# Mutating a nanobody against a Wolbachia FDX-ACB domain

The target is the FDX-ACB domain of the phenylalanine--tRNA ligase beta subunit from Wolbachia sp. subsp. Brugia malayi.

Target sequence: YKHQSVKRDFAFIVNRDVEVGKIINMVKKSSELITEVFVFDVYHGNNMEPNKMSIALSVTFCSPTHTLIEEEIQKESSAIVNLVHKNTGGILR

Starting nanobody, numbered sequentially: EVQLVESGGGVVQPGGSLRLSCAASGFTVSSYVLYWYRQAAGIERELIAAIGLFGTTRYVDSVKGRFTISRDNSENTMYLQMNSLRAEDTGLYYCARGRPRWSRNSGRTPEPDSWGQGTLVTVSS

Computed backbone of the complex, before any changes:
Amino acid sequence: YKHQSVKRDFAFIVNRDVEVGKIINMVKKSSELITEVFVFDVYHGNNMEPNKMSIALSVTFCSPTHTLIEEEIQKESSAIVNLVHKNTGGILR
Amino acid sequence: EVQLVESGGGVVQPGGSLRLSCAASGFTVSSYVLYWYRQAAGIERELIAAIGLFGTTRYVDSVKGRFTISRDNSENTMYLQMNSLRAEDTGLYYCARGRPRWSRNSGRTPEPDSWGQGTLVTVSS
Repeated sequence: YKHQSVKRDFAFIVNRDVEVGKIINMVKKSSELITEVFVFDVYHGNNMEPNKMSIALSVTFCSPTHTLIEEEIQKESSAIVNLVHKNTGGILR
Repeated sequence: EVQLVESGGGVVQPGGSLRLSCAASGFTVSSYVLYWYRQAAGIERELIAAIGLFGTTRYVDSVKGRFTISRDNSENTMYLQMNSLRAEDTGLYYCARGRPRWSRNSGRTPEPDSWGQGTLVTVSS
């Protein structure tokens, strides 16, 4: 029996030398509520600093026990933002 | 010119396996989100699997654990390995490419902009 999942999209500005695979794994392992991390865009070019890139990812949250409420999703989202910042210096775009 | 050509469909008994291929030309498969959709008779196409950048994947619940999406960058080809096939998996299977990001900085998963012609999978008892 599966409760409704919720998806949230994030775009982070990170240094170009950041290992994206490490970001993906770190986010996947950060919470039992995260079921998928899906990277759908990487951008580097016009209108960005030369050593920066933007990474867009979608995180799927699902609880095995209940339908998540907005407060829980916001808490998880904030934790992802803080985690990426602490480990890469990346900032939410 | 962007082209997607599916192959590998056929007739299989329940519990059997098939591997679908989607040969791509006119673009590099590793640079795009790619999709598999399926369409049963009288039903709208449904997304069943996606492969994103850096090898990230997504599946609908009805195929999780049975289907595996992958790609081979050296062959510029995407695959769908289908195991433990069921009668409800019968349908026309399409591969699709996600819209190029160059058109805007979107925080949303790209919609398909190019499609193959489909390959038929029949699971018959």

All structures and binding effects here are computed, and none of these binders was made or assayed.

## 1. F54V + R108L

F54V + R108L is a much poorer predicted binder than its parent, the starting design. Phe54 in CDR2 nestles among the target's Val20, Ile24, Val39 and Val42, while Arg108 in CDR3 only grazes target Asp9 and Phe40. The variant cannot be placed reliably. Valine is probably too small for that hydrophobic patch, although the two mutations cannot be separated.

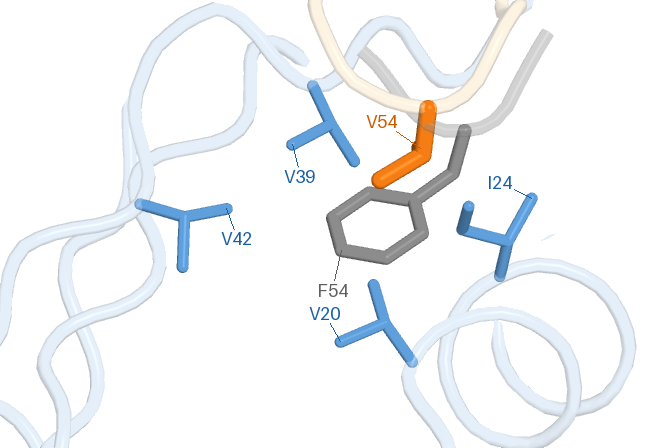
F54V with target Val20, Ile24, Val39 and Val42, showing the old side chain in gray, the new in orange and the target's residues in blue. Dashes in these pictures mark polar contacts in a single prediction; the text goes by what most predictions agree on, which may be fewer bonds.

## 2. R101Y

The predicted effect of R101Y is strongly negative. Arg101 in CDR3 only brushes target Asp41, yet with tyrosine no convincing complex forms. So slight a contact does not explain the loss; arginine may contribute longer-range attraction or help shape the loop.

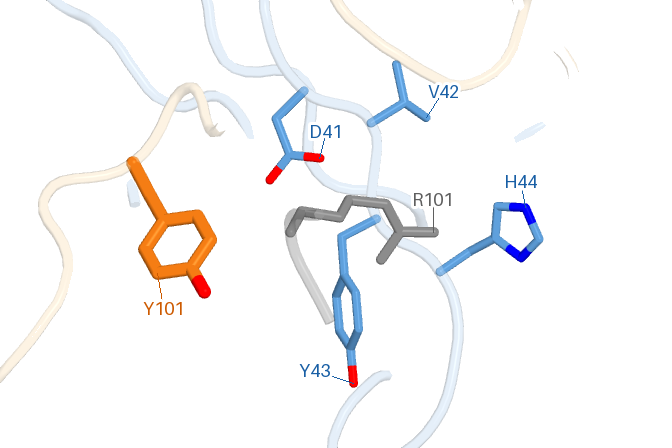
R101Y laid onto the parent's pose, with target Asp41, Val42, Tyr43 and His44.

## 3. N105S

N105S leaves predicted binding essentially unchanged and is not kept. Asn105 in CDR3 lies just within reach of target Tyr43 and Arg93, and the shorter serine makes no consistent contact. There seems to be little here to lose.

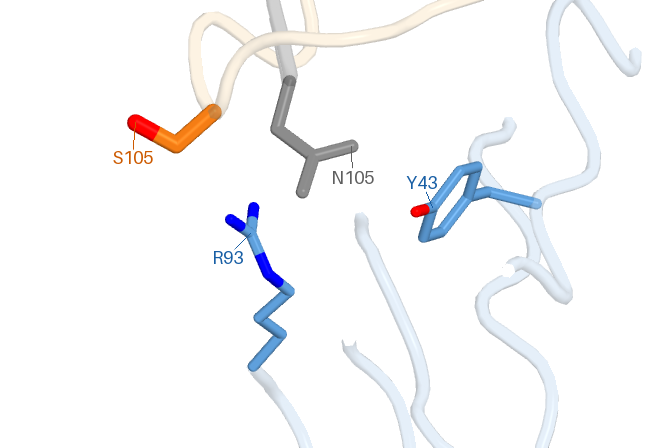
N105S with target Tyr43 and Arg93.

## 4. R101I + N105E

With R101I + N105E, the nanobody is predicted to bind far more weakly. The parent's residues make only glancing contacts, Arg101 with target Asp41 and Asn105 with target Tyr43 and Arg93, but the variant has no dependable binding mode. Losing Arg101 is again suspect, though the added negative charge could also contribute.

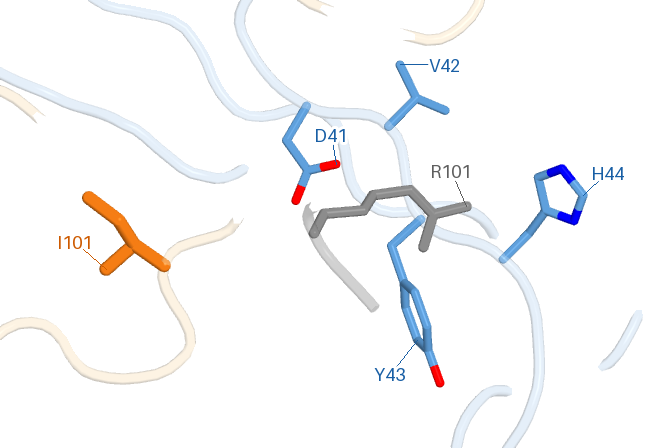
R101I laid onto the parent's pose, with target Asp41, Val42, Tyr43 and His44.

## 5. A50I

A50I gives a much poorer predicted binder. The methyl group of Ala50 in CDR2 rests against target Phe38, and with isoleucine the placement becomes uncertain. Both side chains are hydrophobic, so the likely problem is too little room beside the ring.

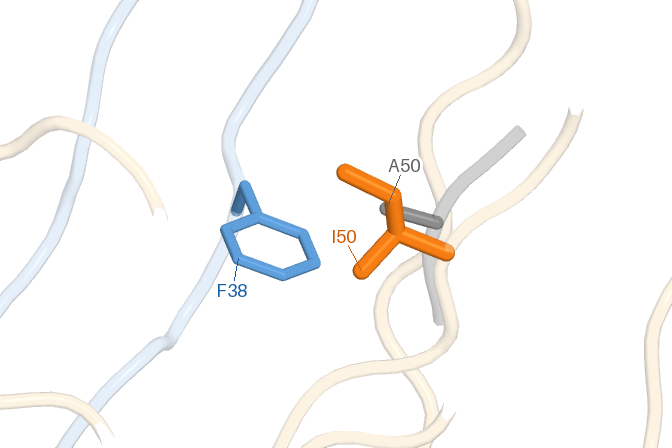
A50I with target Phe38.

## 6. R58M

R58M is predicted to bind more tightly and becomes the parent. Arg58 in CDR2 lies against target Lys7, Glu36 and Phe38, forming a salt bridge with Glu36 and a hydrogen bond to target Ser58, but its positive charge sits close to that of Lys7. Methionine gives up those polar bonds and keeps the packing with Lys7 and Phe38.

Nearby, the backbone of binder Tyr59 gains a hydrogen bond to target Lys7, and framework Asp61 bonds to the backbone and side chain of target Ser5. Relief from repulsion plausibly lets this edge settle, outweighing the lost salt bridge.

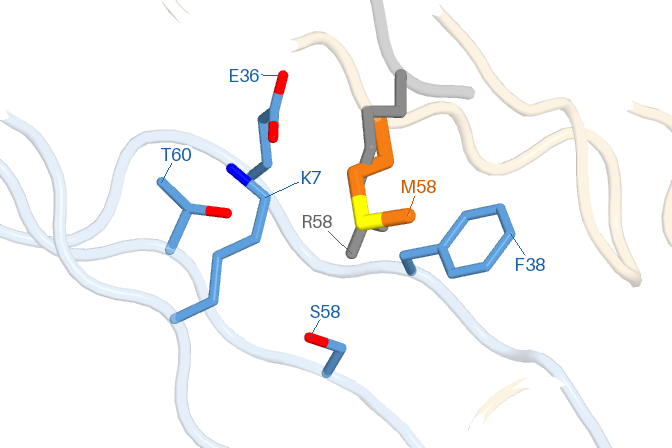
R58M with target Lys7, Glu36, Phe38, Ser58 and Thr60.

## 7. G52D + S103E

G52D + S103E has a large negative predicted effect. Gly52 in CDR2 skims target Phe38 and Val39, while Ser103 in CDR3 has no stable partner. The variant finds no reliable orientation. Aspartate would push bulk and charge toward a hydrophobic surface, a reasonable explanation, though S103E may share the responsibility.

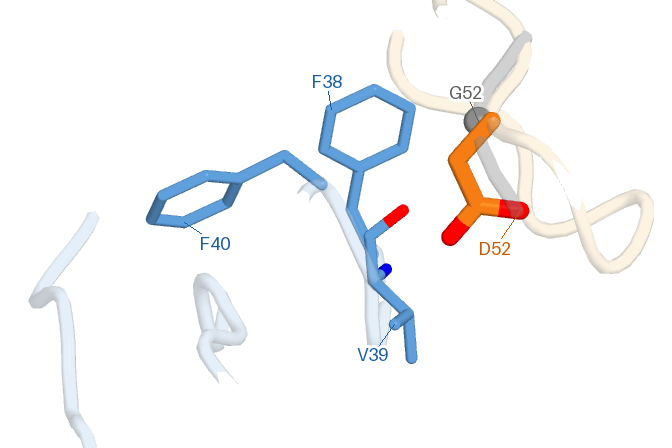
G52D laid onto the parent's pose, with target Phe38, Val39 and Phe40.

## 8. M58H + S103L

M58H + S103L is predicted to bind much more weakly. Binder Met58 fits against target Lys7 and Phe38, whereas binder Ser103 has no lasting contact to lose. The variant gives no trustworthy complex to inspect. A rigid, polar histidine ring may fit less well than flexible methionine, but the leucine could also be disturbing CDR3.

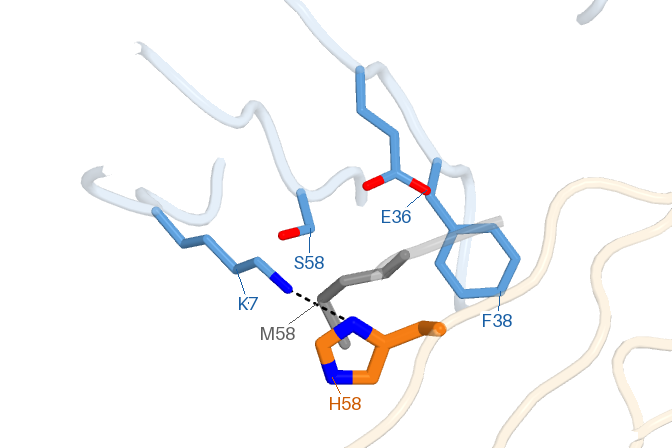
M58H with target Lys7, Glu36, Phe38 and Ser58.

## 9. T57I + S103D

The predicted effect of T57I + S103D is about neutral, so the parent stays. Position 57 in CDR2 only grazes target Glu36, Val37 and Phe38 with either side chain. Binder Asp103 gains a hydrogen bond to target Tyr43, while binder Leu53 loses its packing against target Phe40. The gain and loss may offset each other.

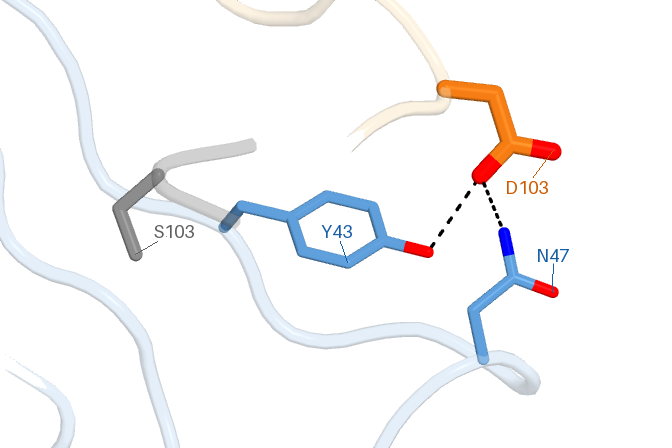
S103D with target Tyr43 and Asn47, the parent laid onto the variant's pose.

## 10. M58R + S103N

M58R + S103N is a poorer predicted binder. Arg58 recovers its salt bridge to target Glu36 and hydrogen bond to target Ser58, and binder Asn103 stays as unengaged as the serine. However, the backbone of binder Tyr59 loses its bonds to target Lys7 and Glu36, and binder Phe54 no longer rests on target Ile24. Despite the accompanying mutation, this agrees with variant 6: arginine here seems to cost more than its bonds repay.

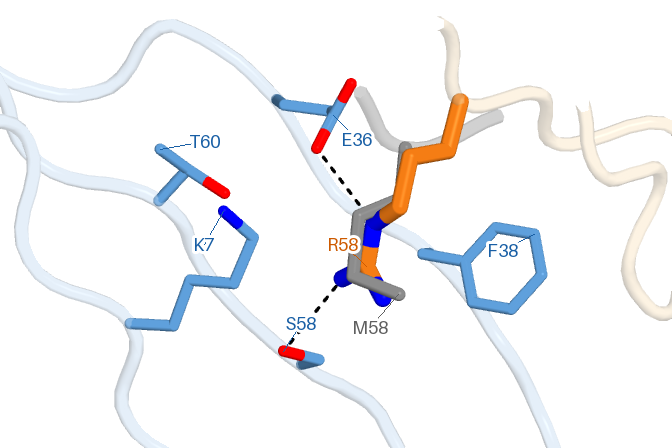
M58R with target Lys7, Glu36, Phe38, Ser58 and Thr60.

## 11. T56L + G107E

For T56L + G107E, predicted binding is far weaker. Thr56 in CDR2 sits against target Ile24, Val37 and Phe38 and hydrogen-bonds to the target backbone at Val39. Gly107 in CDR3 lightly touches target Asp9, Phe40 and Arg93. The variant's position is unresolved. Leucine lacks threonine's hydroxyl, and glutamate adds bulk and a like charge near Asp9; either could be responsible.

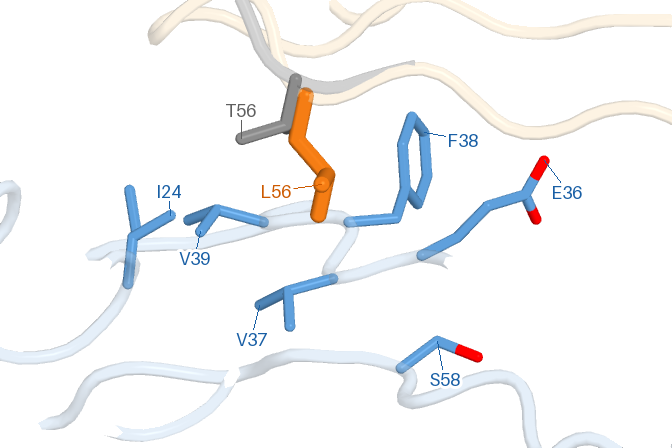
T56L laid onto the parent's pose, with target Ile24, Glu36, Val37, Phe38, Val39 and Ser58.

## 12. W102I + S103L

W102I + S103L makes a much poorer predicted binder. In the parent's CDR3, Trp102 merely brushes target Asp41 and Tyr43, and Ser103 has no regular partner. Now Ile102 lies against target Phe40 and Asp41, and Leu103 against target Ala11, but binder Tyr59 loses its backbone bond to target Lys7. The added hydrophobic contact brings no net benefit, and the contacts do not fully explain so large a drop.

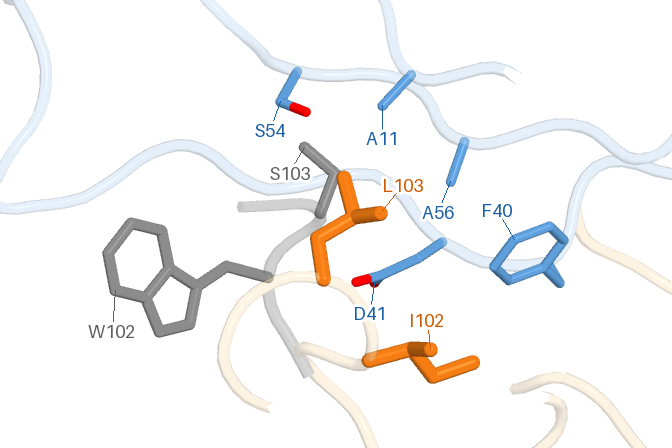
W102I + S103L with target Ala11, Phe40, Asp41, Ser54 and Ala56, the parent laid onto the variant's pose.

## 13. Y59N + W102H

Y59N + W102H is a better predicted binder, and both mutations join R58M in the new parent. Where tryptophan made only marginal contact, His102 hydrogen-bonds to target Asp41 through both backbone and side chain, and also to the backbone of target Val42. Its neighbours engage too, Pro100 against target Asp41 and Arg104 against target Tyr43 and Met48.

In CDR2, Asn59 keeps the backbone bond to target Glu36 but loses that to Lys7. The gains therefore suggest that a smaller, polar ring at 102 helps seat CDR3, although no variant isolates either mutation.

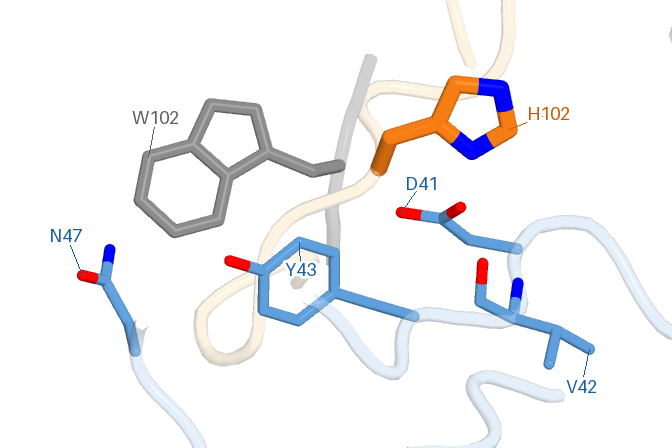
W102H with target Asp41, Val42, Tyr43 and Asn47.

## 14. N105E

N105E is predicted to bind about as tightly as the parent and is not carried forward. Binder Asn105 now hydrogen-bonds to target Arg93, whereas glutamate hardly reaches it despite the complementary charge. That bond appears dispensable. The result also points toward R101I as the trouble in variant 4, though the parent differs.

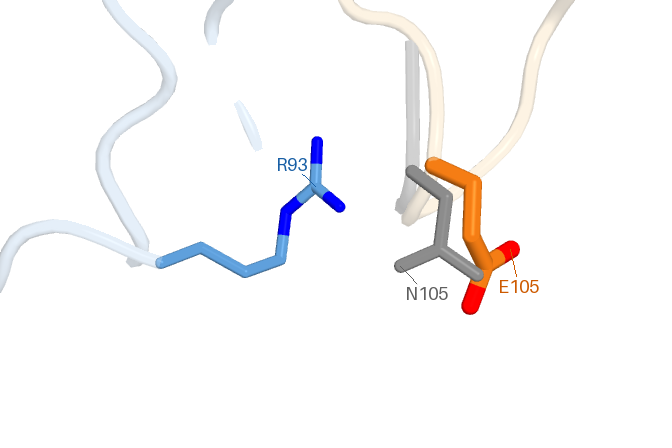
N105E with target Arg93.

## 15. F54R + P100T

The predicted effect of F54R + P100T is sharply negative. Binder Phe54 covers target Val20, Ile24, Val39 and Val42, and binder Pro100 leans on target Asp41; with both replaced, no credible arrangement emerges. Burying arginine's charge among aliphatic side chains should be costly, and losing proline may loosen CDR3, but their shares are unknown.

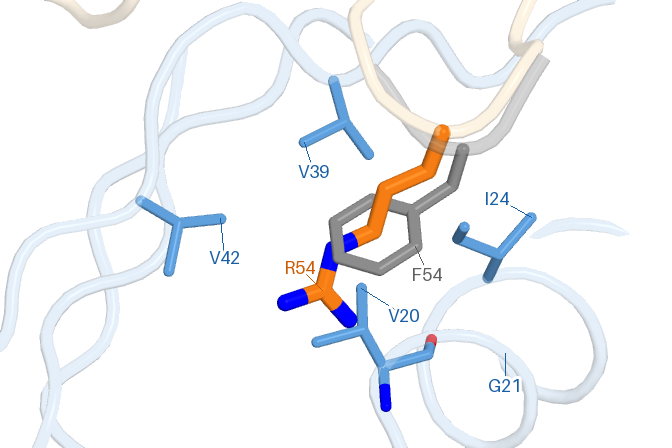
F54R laid onto the parent's pose, with target Val20, Gly21, Ile24, Val39 and Val42.

## 16. N105V

N105V is a far poorer predicted binder. Valine trades the hydrogen bond to target Arg93 for contact with target Ala11. Meanwhile binder Ser103 loses its backbone bond to target Asp41, and binder Arg104 comes away from target Tyr43. Since serine and glutamate are tolerated in variants 3 and 14, the missing Arg93 bond is an unlikely sole cause. More probably, the branched, hydrophobic valine shifts the loop.

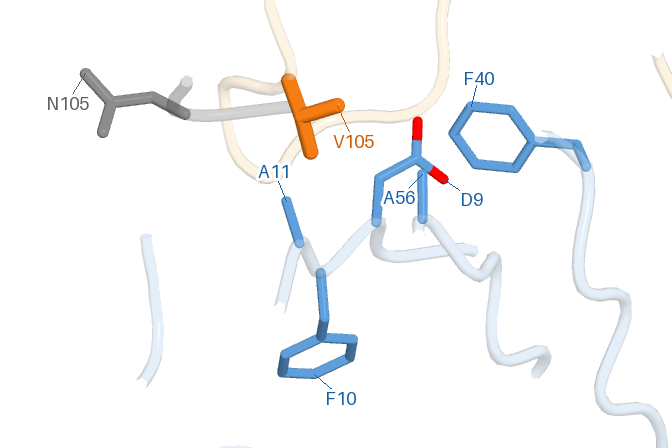
N105V with target Asp9, Phe10, Ala11, Phe40 and Ala56, the parent laid onto the variant's pose.

## 17. M58I + S103D

With M58I + S103D, the nanobody is predicted to bind much more weakly. Ile58 keeps contact with target Phe38 but not Lys7, and Asp103 loses serine's backbone bond to target Asp41. Binder Arg104 leaves target Tyr43 and Met48, although binder His102 now meets Tyr43. Isoleucine may lack methionine's reach. Aspartate, tolerated in variant 9, may also be repelled now that the loop lies against Asp41.

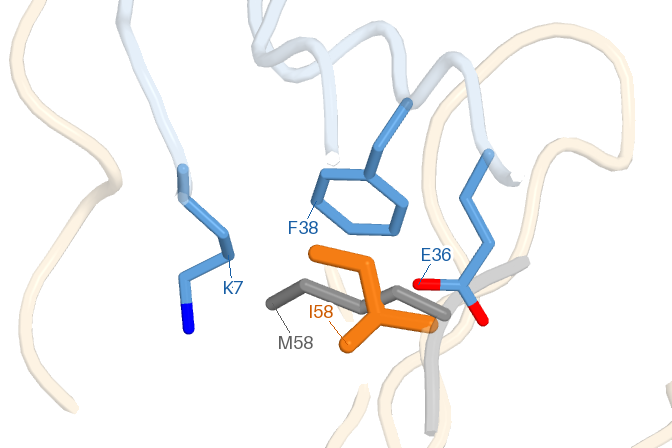
M58I with target Lys7, Glu36 and Phe38.

## What this target wants from a binder

The best predicted binder is variant 13, which carries R58M + Y59N + W102H and has a confidently modelled interface.

Final sequence: EVQLVESGGGVVQPGGSLRLSCAASGFTVSSYVLYWYRQAAGIERELIAAIGLFGTTMNVDSVKGRFTISRDNSENTMYLQMNSLRAEDTGLYYCARGRPRHSRNSGRTPEPDSWGQGTLVTVSS

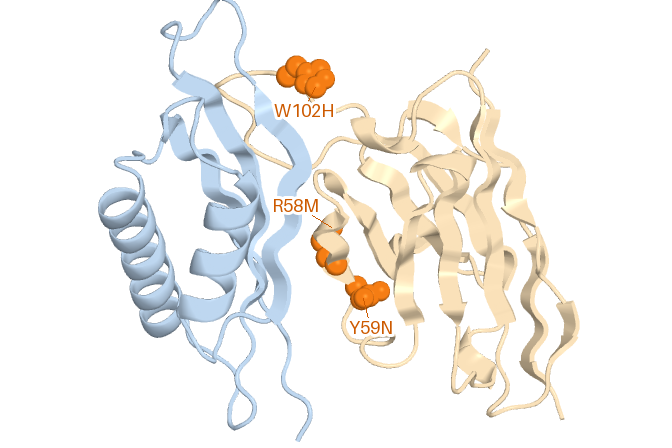
The final complex, with the target in pale blue, the binder in pale orange and the side chains changed by R58M + Y59N + W102H as orange spheres.

The predictions favor a close hydrophobic fit around the target strand carrying Phe38, Val39 and Phe40. The binder's Val33, Ala50, Thr109 and Pro110 cover the aromatic rings, while its Leu53 and Thr56 hydrogen-bond to the strand's backbone. Position 50 does better with alanine than with bulkier isoleucine. Paired mutations suggest, less firmly, keeping glycine at 52, a large hydrophobic ring at 54 and threonine at 56. At binder position 58, beside target Lys7, flexible, uncharged methionine is favored even at the price of a salt bridge.

Around target Asp41, the predictions favor a largely polar CDR3, with Arg101 retained, a compact hydrogen-bonding residue such as histidine at 102, and Pro100, Ser103, Arg104 and Ser106 seated against the target. Position 105 accepts the polar replacements tried. The changes to avoid appear to be extra bulk or charge in the hydrophobic centre, positive charge at 58, and aliphatic replacements in this stretch of CDR3, even when they create new contacts.